# Designing a nanobody against a Bacteriovorax acylphosphatase

The target is acylphosphatase from an unclassified Bacteriovorax.

Target sequence: MKVSFYVYGRVQAVMFRKTFCYGAIARKLEAGATNDRQNRERVLCSVCGDSDNIQQFLEELQTLDTLNSWGAKVLNIEVLEEFHDLEKHEITTTNVDHKPRTQDIEFFL

Starting nanobody, numbered sequentially: QVQLAESGGGLVQAGGSLRLSCAASGRTVRLLRMGWFRQAPGKERDFVAGINSSGSNPYYADSVKGRFTITRDNYKNTLYLQMDSLKPEDTAVYYCKGPYRSDGSILFYNVWGQGTLVTVSS

Structure prediction before any mutation:
């Protein structure tokens, strides 16, 4: 299954994209996330994998109070009709571990 | 199926106030988070505010923070937006949105209201 969507909330400059990709890896999903330069309140996301795992992941994404210790928080999800390819995202499940970790953070997703 | 109906829009002078309502109806609703969006003429629909299922932890877009207040009444299944200190830039069609839904299959879909027009004159 493949799905793309916007997440809305406290989602830029709070390590959301990294948190999202680690959460996807933990659920055996491939994923990507890209900040919207024109709208700091949303992030473009894509997920590929098992449909039940995707459904559970999206449910958890919008039910957790905060996604990490920096306060990343998803208040709404807008599903898109068109899929945005994983390789075009800024942060992906393939490249998330190639970014240096320079700050204390706990991931809750 | 869940249906959302907005009300409370209208014409108001700058500096004025309005209160929008969004009534949720239909089958038993597992709405965990709800929000308000708005679309100004010629612009994309944009996020305004969101709130969790308990009515705690509201979040606001920077452009409305300190002027708008989102609340919900879980007994009435109703979401509210109190808009104070209104500016001409707040002129838009305001939409209520629930979380995404699945129909119990492989499809995901959005739940939107029909919108209510707010016009703020200078």
């Amino acid at each position: 299954m493949k799905v793309s969507f916007y997440v809305y909330g406290r989602v830029q400059a709070v390590m959301f994209r990294k948190t999202f990709c680690y959460g996807a890896i933990a659920r055996k999903l491939e994923a990507g996330a890209t900040n919207d330069r024109q709208n700091r309140e949303r992030v473009l996301c894509s997920v590929c994998g098992d449909s039940d795992n995707i459904q559970q992941f999206l449910e958890e994404l919008q039910t957790l109070d905060t996604l990490n210790s920096w306060g990343a928080k998803v208040l709404n999800i807008e599903v898109l009709e068109e899929f945005h390819d994983l390789e075009k995202h800024e942060i992906t499940t393939t490249n998330v571990d190639h970014k240096p970790r320079t700050q204390d953070i706990e991931f809750f997703l | 199926q869940v249906q959302l109906a907005e009300s409370g829009g209208g014409l108001v002078q700058a500096g004025g106030s309005l209160r929008l309502s969004c009534a949720a109806s239909g089958r038993t609703v597992r709405l965990l988070r709800m929000g308000w969006f708005r679309q100004a003429p010629g612009k994309e629909r944009d996020f305004v505010a969101g709130i969790n299922s308990s009515g705690s932890n509201p979040y606001y877009a920077d452009s409305v923070k300190g002027r708008f207040t989102i609340t919900r009444d879980n007994y009435k299944n109703t979401l509210y937006l109190q808009m104070d200190s209104l500016k001409p830039e707040d002129t838009a069609v305001y939409y209520c949105k629930g979380p995404y839904r699945s129909d119990g299959s492989i499809l995901f879909y959005n739940v939107w209201g029909q919108g209510t027009l707010v016009t703020v004159s200078s």

All structures and binding effects described here come from computed models of the complex, not from measurements.

## 1. Arg33→Asn/Arg101→Phe

This variant is expected to be a stronger binder than the starting design and becomes the incumbent. In CDR1, Arg33 hydrogen-bonds to the target backbone at Gln62, Leu64 and Val74. The shorter, neutral Asn gives up the Leu64 bond but keeps the others and still packs against target Gln62 and Leu75. Position 101, in CDR3, makes no stable contact either way. In CDR2, Asn52 gains a hydrogen bond to target Asp65, and Asn57 and Tyr59 engage target Lys73. Neither replacement can be credited alone.

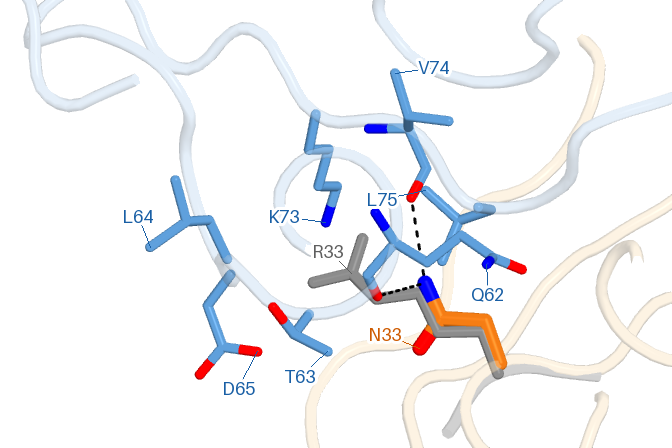
Arg33→Asn near target Gln62, Val74 and Leu75, with the old side chain gray, the new one orange and target residues blue. Only one of the repeated predictions is pictured each time, with dashes for its possible hydrogen bonds; the text goes by what most predictions agree on, which may be fewer bonds.

## 2. Asn57→Ser/Ser102→Gly

The pair is predicted to be neutral, so the incumbent stays. Serine at CDR2 position 57 preserves the hydrogen bond to target Lys73 but no longer packs against it, suggesting that this packing is dispensable. CDR3 position 102 has no lasting contact before or after.

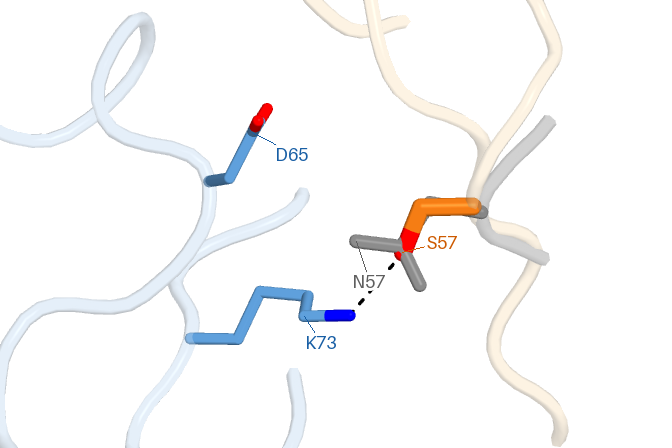
Asn57→Ser beside target Asp65 and Lys73.

## 3. Arg30→Phe/Asn110→Ser

The modelled interaction gets much weaker, and the variant is discarded. Phenylalanine cannot reproduce the salt bridge from CDR1 Arg30 to target Glu59. In CDR3, Asn110 packs against target Glu78 and Val79 and hydrogen-bonds to the Val79 backbone, whereas serine only grazes that strand, probably being too short. Either loss could be responsible.

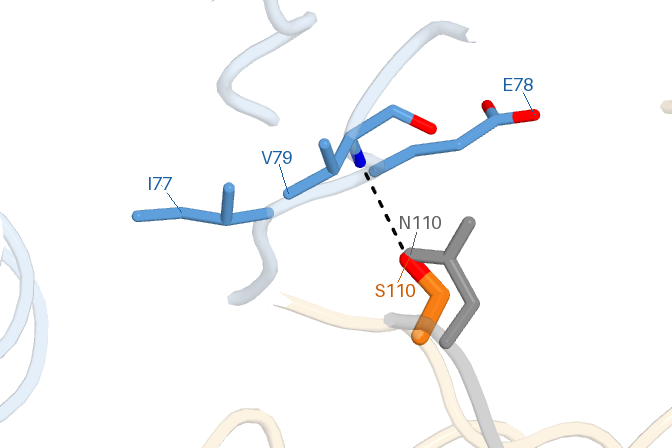
Asn110→Ser beside target Ile77, Glu78 and Val79.

## 4. Asn57→Glu/Lys97→His

A large predicted loss leaves the incumbent in place. Glu57 forms a salt bridge with target Lys73, but also brings negative charge close to target Asp65. In CDR3, Lys97 packs against target Asn76 and Glu78 and hydrogen-bonds to Asn76 and the Ile77 backbone; histidine retains only the Asn76 bond. Repulsion and a looser hold on the strand may both contribute.

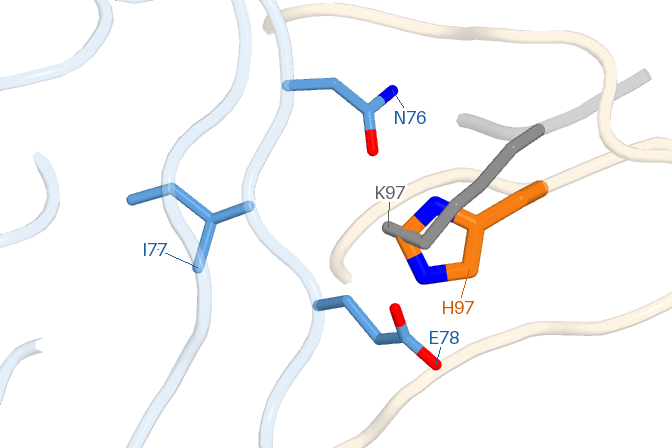
Lys97→His beside target Asn76, Ile77 and Glu78.

## 5. Asn33→Leu/Lys97→Tyr

These replacements are predicted to be strongly deleterious and are dropped. No reliable binding arrangement emerges, so the new contacts are unknown. Leucine resembles asparagine in size, but its side chain cannot hydrogen-bond to the target backbone at Gln62 and Val74. That is one possible cause; the bulky ring at position 97 is another.

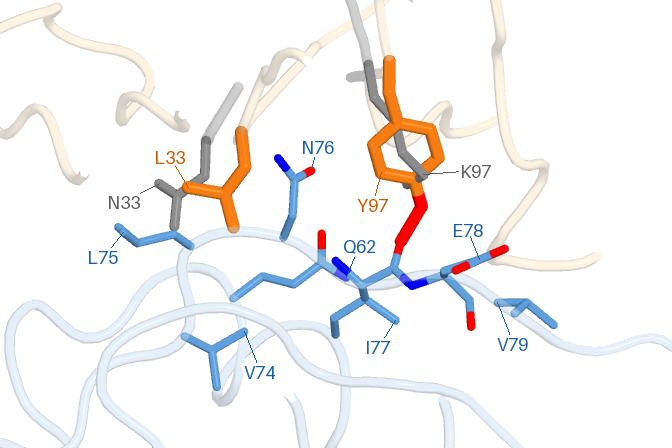
Asn33→Leu and Lys97→Tyr with target Gln62 and Val74 through Val79.

## 6. Asn57→Phe/Gly104→Ser

Binding is predicted to stay about the same, and the incumbent stands. Phe57 packs against target Lys73 without hydrogen-bonding to it, while CDR3 position 104 loses only a glancing contact with target Gln55. The binder's Arg30 salt bridge to target Glu59 also disappears, so it seems inessential, which shifts suspicion in variant 3 toward Asn110→Ser.

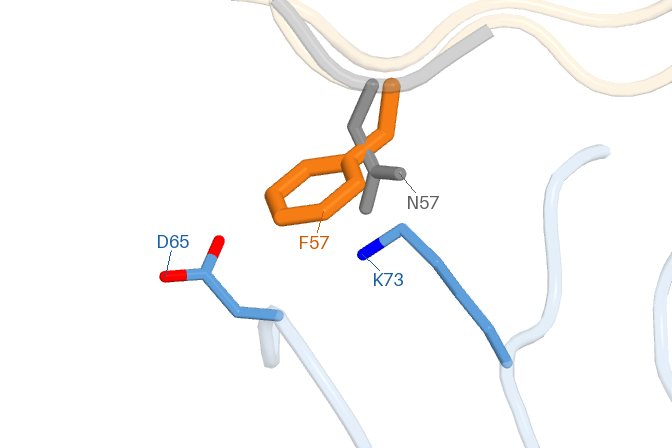
Asn57→Phe beside target Asp65 and Lys73.

## 7. Gly50→Ser/Tyr59→Leu

The result is expected to be a far weaker binder and is not kept. In CDR2, Tyr59 hydrogen-bonds to target Glu41 and the Gly9 backbone while packing against Gly9, Arg10, Lys73 and Leu75. Leucine, lacking both ring and hydroxyl, keeps only the Gly9 and Leu75 packing. Ser50, also in CDR2, adds hydrogen bonds to target Asn76 and the Leu75 backbone, which apparently do not compensate.

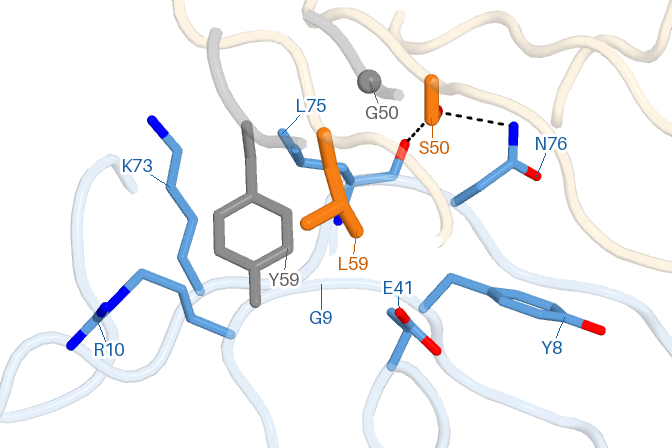
Tyr59→Leu and Gly50→Ser near target Gly9, Arg10, Glu41, Lys73, Leu75 and Asn76.

## 8. Asn33→Arg/Asn110→Asp

This combination is predicted to diminish binding sharply and is set aside. The complex cannot be modelled with confidence. Arginine was accommodated at position 33 in the starting design, making Asp110 the likelier culprit. Its side chain cannot donate a hydrogen bond to the target's Val79 backbone and would place negative charge beside target Glu78.

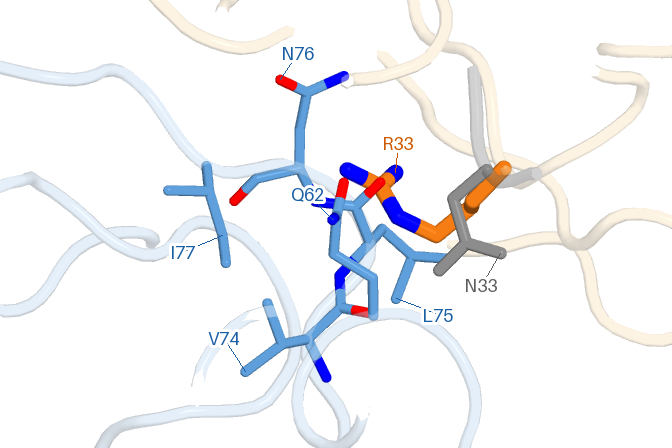
Asn33→Arg, laid onto the incumbent's pose, near target Gln62, Val74 and Leu75.

## 9. Asn33→Arg/Asn57→Ser

The modelled interaction gets weaker, so the incumbent remains. Arg33 recovers its hydrogen bond to the target's Leu64 backbone, and Ser57 still bonds to target Lys73. Because Ser57 was tolerated in variant 2, the comparison suggests that asparagine suits position 33 better, despite arginine's additional bond.

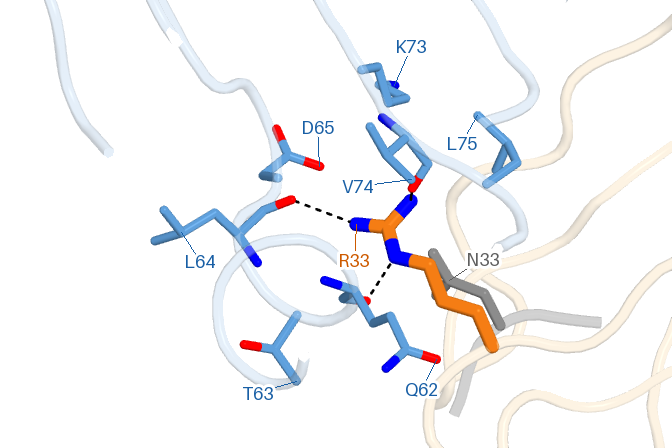
Asn33→Arg near target Gln62, Leu64, Val74 and Leu75.

## 10. Leu32→Thr/Lys97→Tyr

There is no clear predicted gain or loss, and neither replacement is adopted. CDR1 position 32 gives up its packing against target Thr63. Tyr97 packs against target Asn76 and Ile77 and preserves the Ile77 backbone hydrogen bond that histidine lost. A positive charge therefore seems unnecessary here, and Leu33 becomes the likelier problem in variant 5.

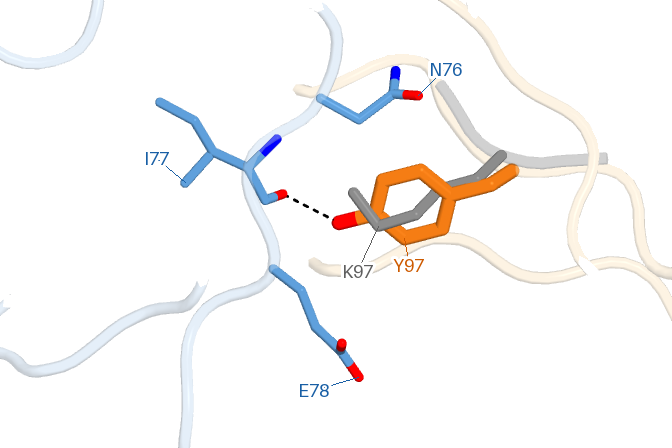
Lys97→Tyr beside target Asn76, Ile77 and Glu78.

## 11. Asn33→Met/Lys97→Asn

The variant is rejected with a large predicted loss. It yields no dependable model of the complex. Methionine, like leucine, lacks a polar group to bond to the target backbone at Gln62 and Val74, and Asn97 may be too short to reach along target Asn76 to Glu78. Their effects cannot be separated.

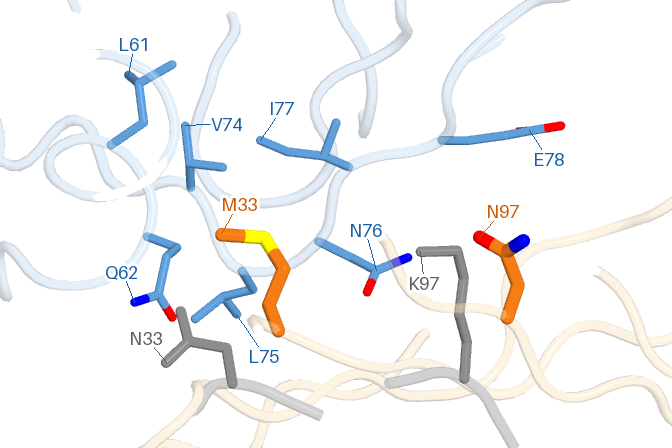
Asn33→Met and Lys97→Asn near target Gln62 and Val74 through Glu78.

## 12. Leu32→Ser/Met34→Gln

These CDR1 replacements are predicted to be neutral and are not carried forward. Ser32 loses the packing against target Thr63 and only brushes Gln62, again suggesting that Leu32 contributes little. Gln34, like methionine, makes only marginal contact with target Leu75 and Asn76.

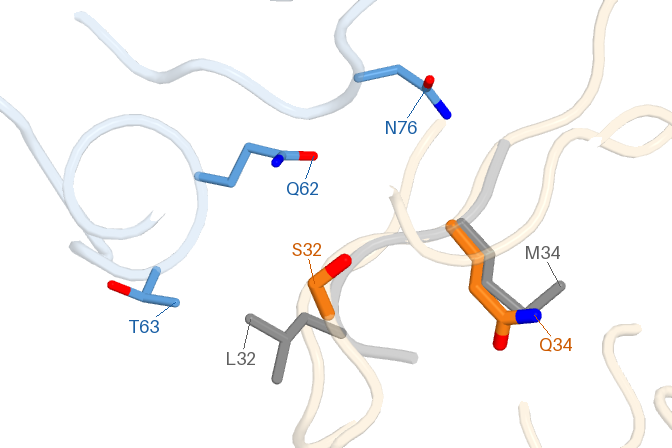
Leu32→Ser and Met34→Gln near target Gln62, Thr63 and Asn76.

## 13. Ile51→Trp/Tyr59→Leu

The pair is predicted to be highly deleterious, leaving the incumbent unchanged. CDR2 position 51 hardly meets target Leu75 with either side chain, while Leu59 again forfeits the hydrogen bonds to target Gly9 and Glu41. Large losses with different partners implicate Tyr59→Leu, although Trp51 may also contribute, since the binder's Asn33 contacts shift too.

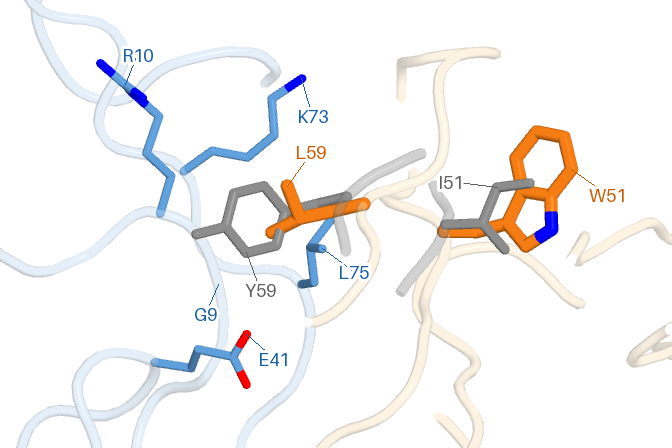
Tyr59→Leu and Ile51→Trp near target Gly9, Arg10, Glu41, Lys73 and Leu75.

## 14. Leu32→Gly/Pro99→Leu

This variant is predicted to boost binding and becomes the new incumbent. Gly32 gives up contact with target Thr63. In CDR3, Pro99 only grazes target Gln62 and Asn76, whereas leucine packs against hydrophobic Ile77. More of the loop now engages: Phe101 packs against target Leu58, the Ser102 backbone bonds to target Gln55, and Leu107 meets target Ser51. Removing proline may let CDR3 settle against the helix, though a contribution from Gly32 cannot be excluded.

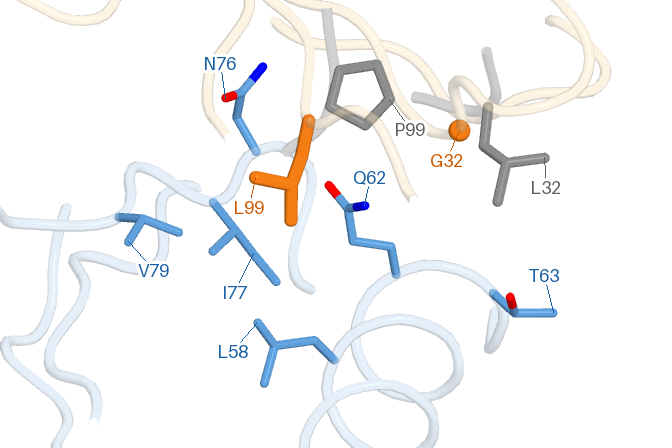
Pro99→Leu and Leu32→Gly near target Leu58, Gln62, Thr63 and Ile77.

## 15. Gly35→Phe/Leu99→Ile

The modelled interaction becomes far weaker, and both replacements are discarded. No trustworthy arrangement is found. Gly35, in CDR1, lies at the edge of contact with target Asn76 and may leave no room for a ring. Branching near the backbone could also spoil position 99's fit against target Ile77.

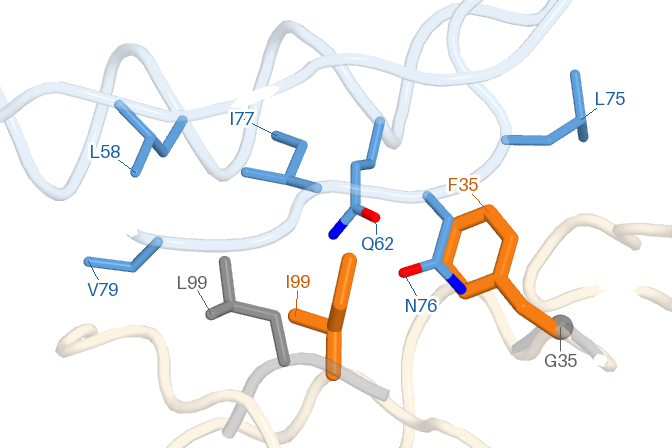
Leu99→Ile and Gly35→Phe, laid onto the incumbent's pose, near target Leu75, Asn76 and Ile77.

## 16. Asn33→Leu/Gly50→Ala

A much weaker binder is expected, so the incumbent is retained. As in each earlier variant with a hydrophobic residue at 33, the complex has no reliable model. Lost hydrogen bonds to the target backbone are a plausible common cause, although Ala50 might also crowd target Leu75.

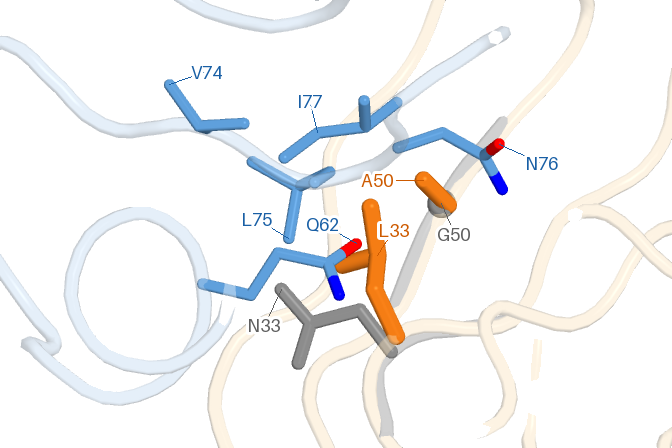
Asn33→Leu and Gly50→Ala, laid onto the incumbent's pose, near target Gln62, Val74 and Leu75.

## 17. Asn57→Ser/Phe101→Arg

This variant shows a predicted loss and is dropped. Phe101 packs against target Leu58 and Glu59; arginine trades that packing for a salt bridge to Glu59, and the binder's Ser102 releases target Gln55. The helix may favor a ring here. However, Ser57 now loses hydrogen bonds to target Lys73 and the Asp65 backbone, so its earlier tolerance may not apply.

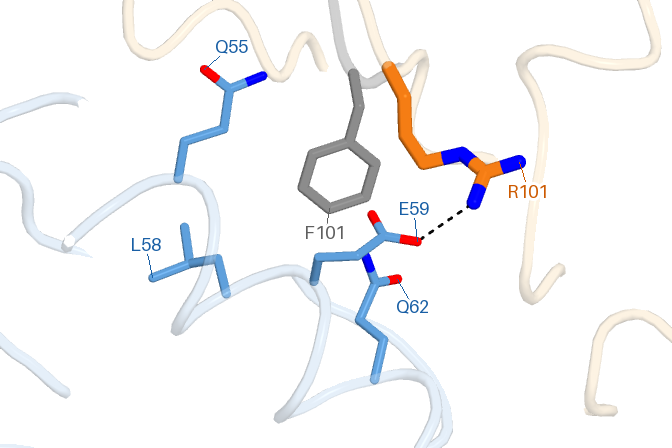
Phe101→Arg beside target Gln55, Leu58, Glu59 and Gln62.

## 18. Phe101→Trp/Phe108→Leu

Together these are predicted to diminish binding greatly, and the incumbent holds. In CDR3, Phe108 packs into a largely hydrophobic patch formed by target Met1, Val3, Ile54, Gln55, Leu58 and Val79. Leucine reaches only Leu58, probably underfilling the site. Trp101 also shifts from target Leu58 toward Gln62 and may share responsibility.

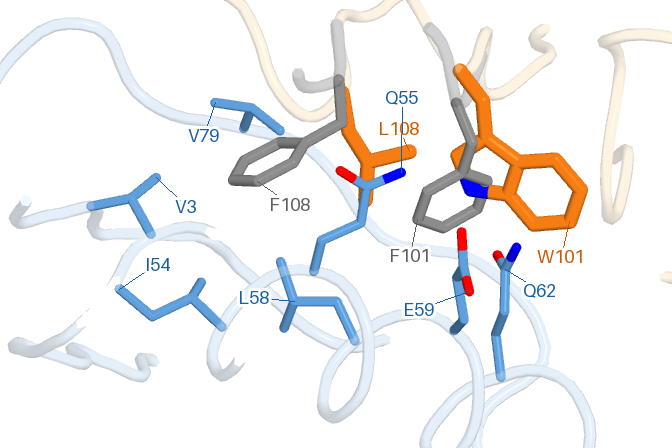
Phe108→Leu and Phe101→Trp near target Val3, Ile54, Leu58, Glu59, Gln62 and Val79.

## 19. Met34→Ala/Ile51→Leu

The replacements are predicted to be strongly deleterious and are not kept. Both positions make only faint contact around target Leu75 and Asn76, so their own contacts do not explain the outcome. The binder's Asn33 and Tyr59 lose hydrogen bonds, however, suggesting that altered packing within the nanobody displaces them.

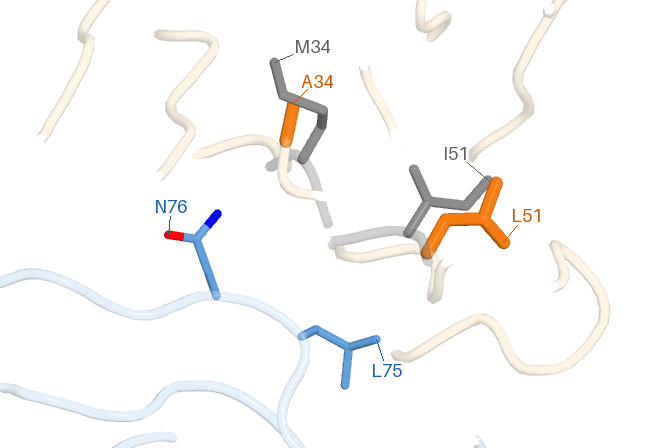
Met34→Ala and Ile51→Leu near target Leu75 and Asn76.

## The final design

Variant 14 is the best overall, carrying Leu32→Gly/Arg33→Asn/Pro99→Leu/Arg101→Phe. Its interface is modelled confidently, and it is expected to be a much stronger binder than the starting design.

Final sequence: QVQLAESGGGLVQAGGSLRLSCAASGRTVRLGNMGWFRQAPGKERDFVAGINSSGSNPYYADSVKGRFTITRDNYKNTLYLQMDSLKPEDTAVYYCKGLYFSDGSILFYNVWGQGTLVTVSS

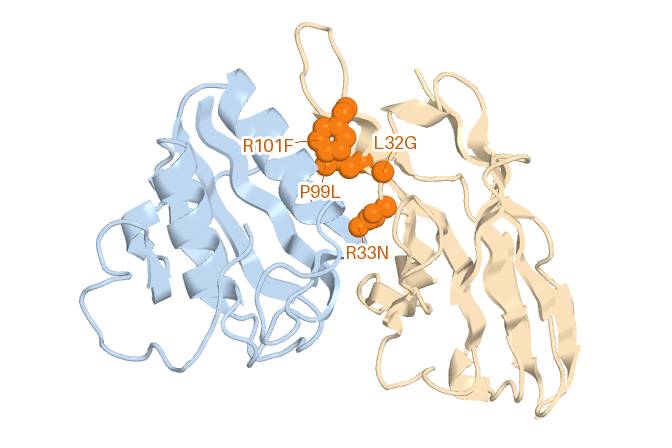
The final complex, with the target pale blue, the binder pale orange and side chains that differ from the start as orange spheres.

## What the target wants from a binder

The predictions favor polar side chains that reach the target's backbone: Asn33 at Gln62 and Val74, Asn110 at Val79, and lysine, or possibly tyrosine, at 97 for Ile77. They also favor Tyr59, which combines broad packing with hydrogen bonds to target Gly9 and Glu41. In CDR3 they favor hydrophobic coverage, with Leu99 on target Ile77, Phe101 on Leu58, and Phe108 in the patch between helix and strands.

Binder position 32 appears permissive, as does 57 before the CDR3 rearrangement. Because replacements came in pairs, the cautions are inferences. The predictions argue against hydrophobic residues at 33, smaller side chains at 59, 108 or 110, acidic residues beside target Asp65 or Glu78, bulk at 35, and repacking positions 34 and 51 together.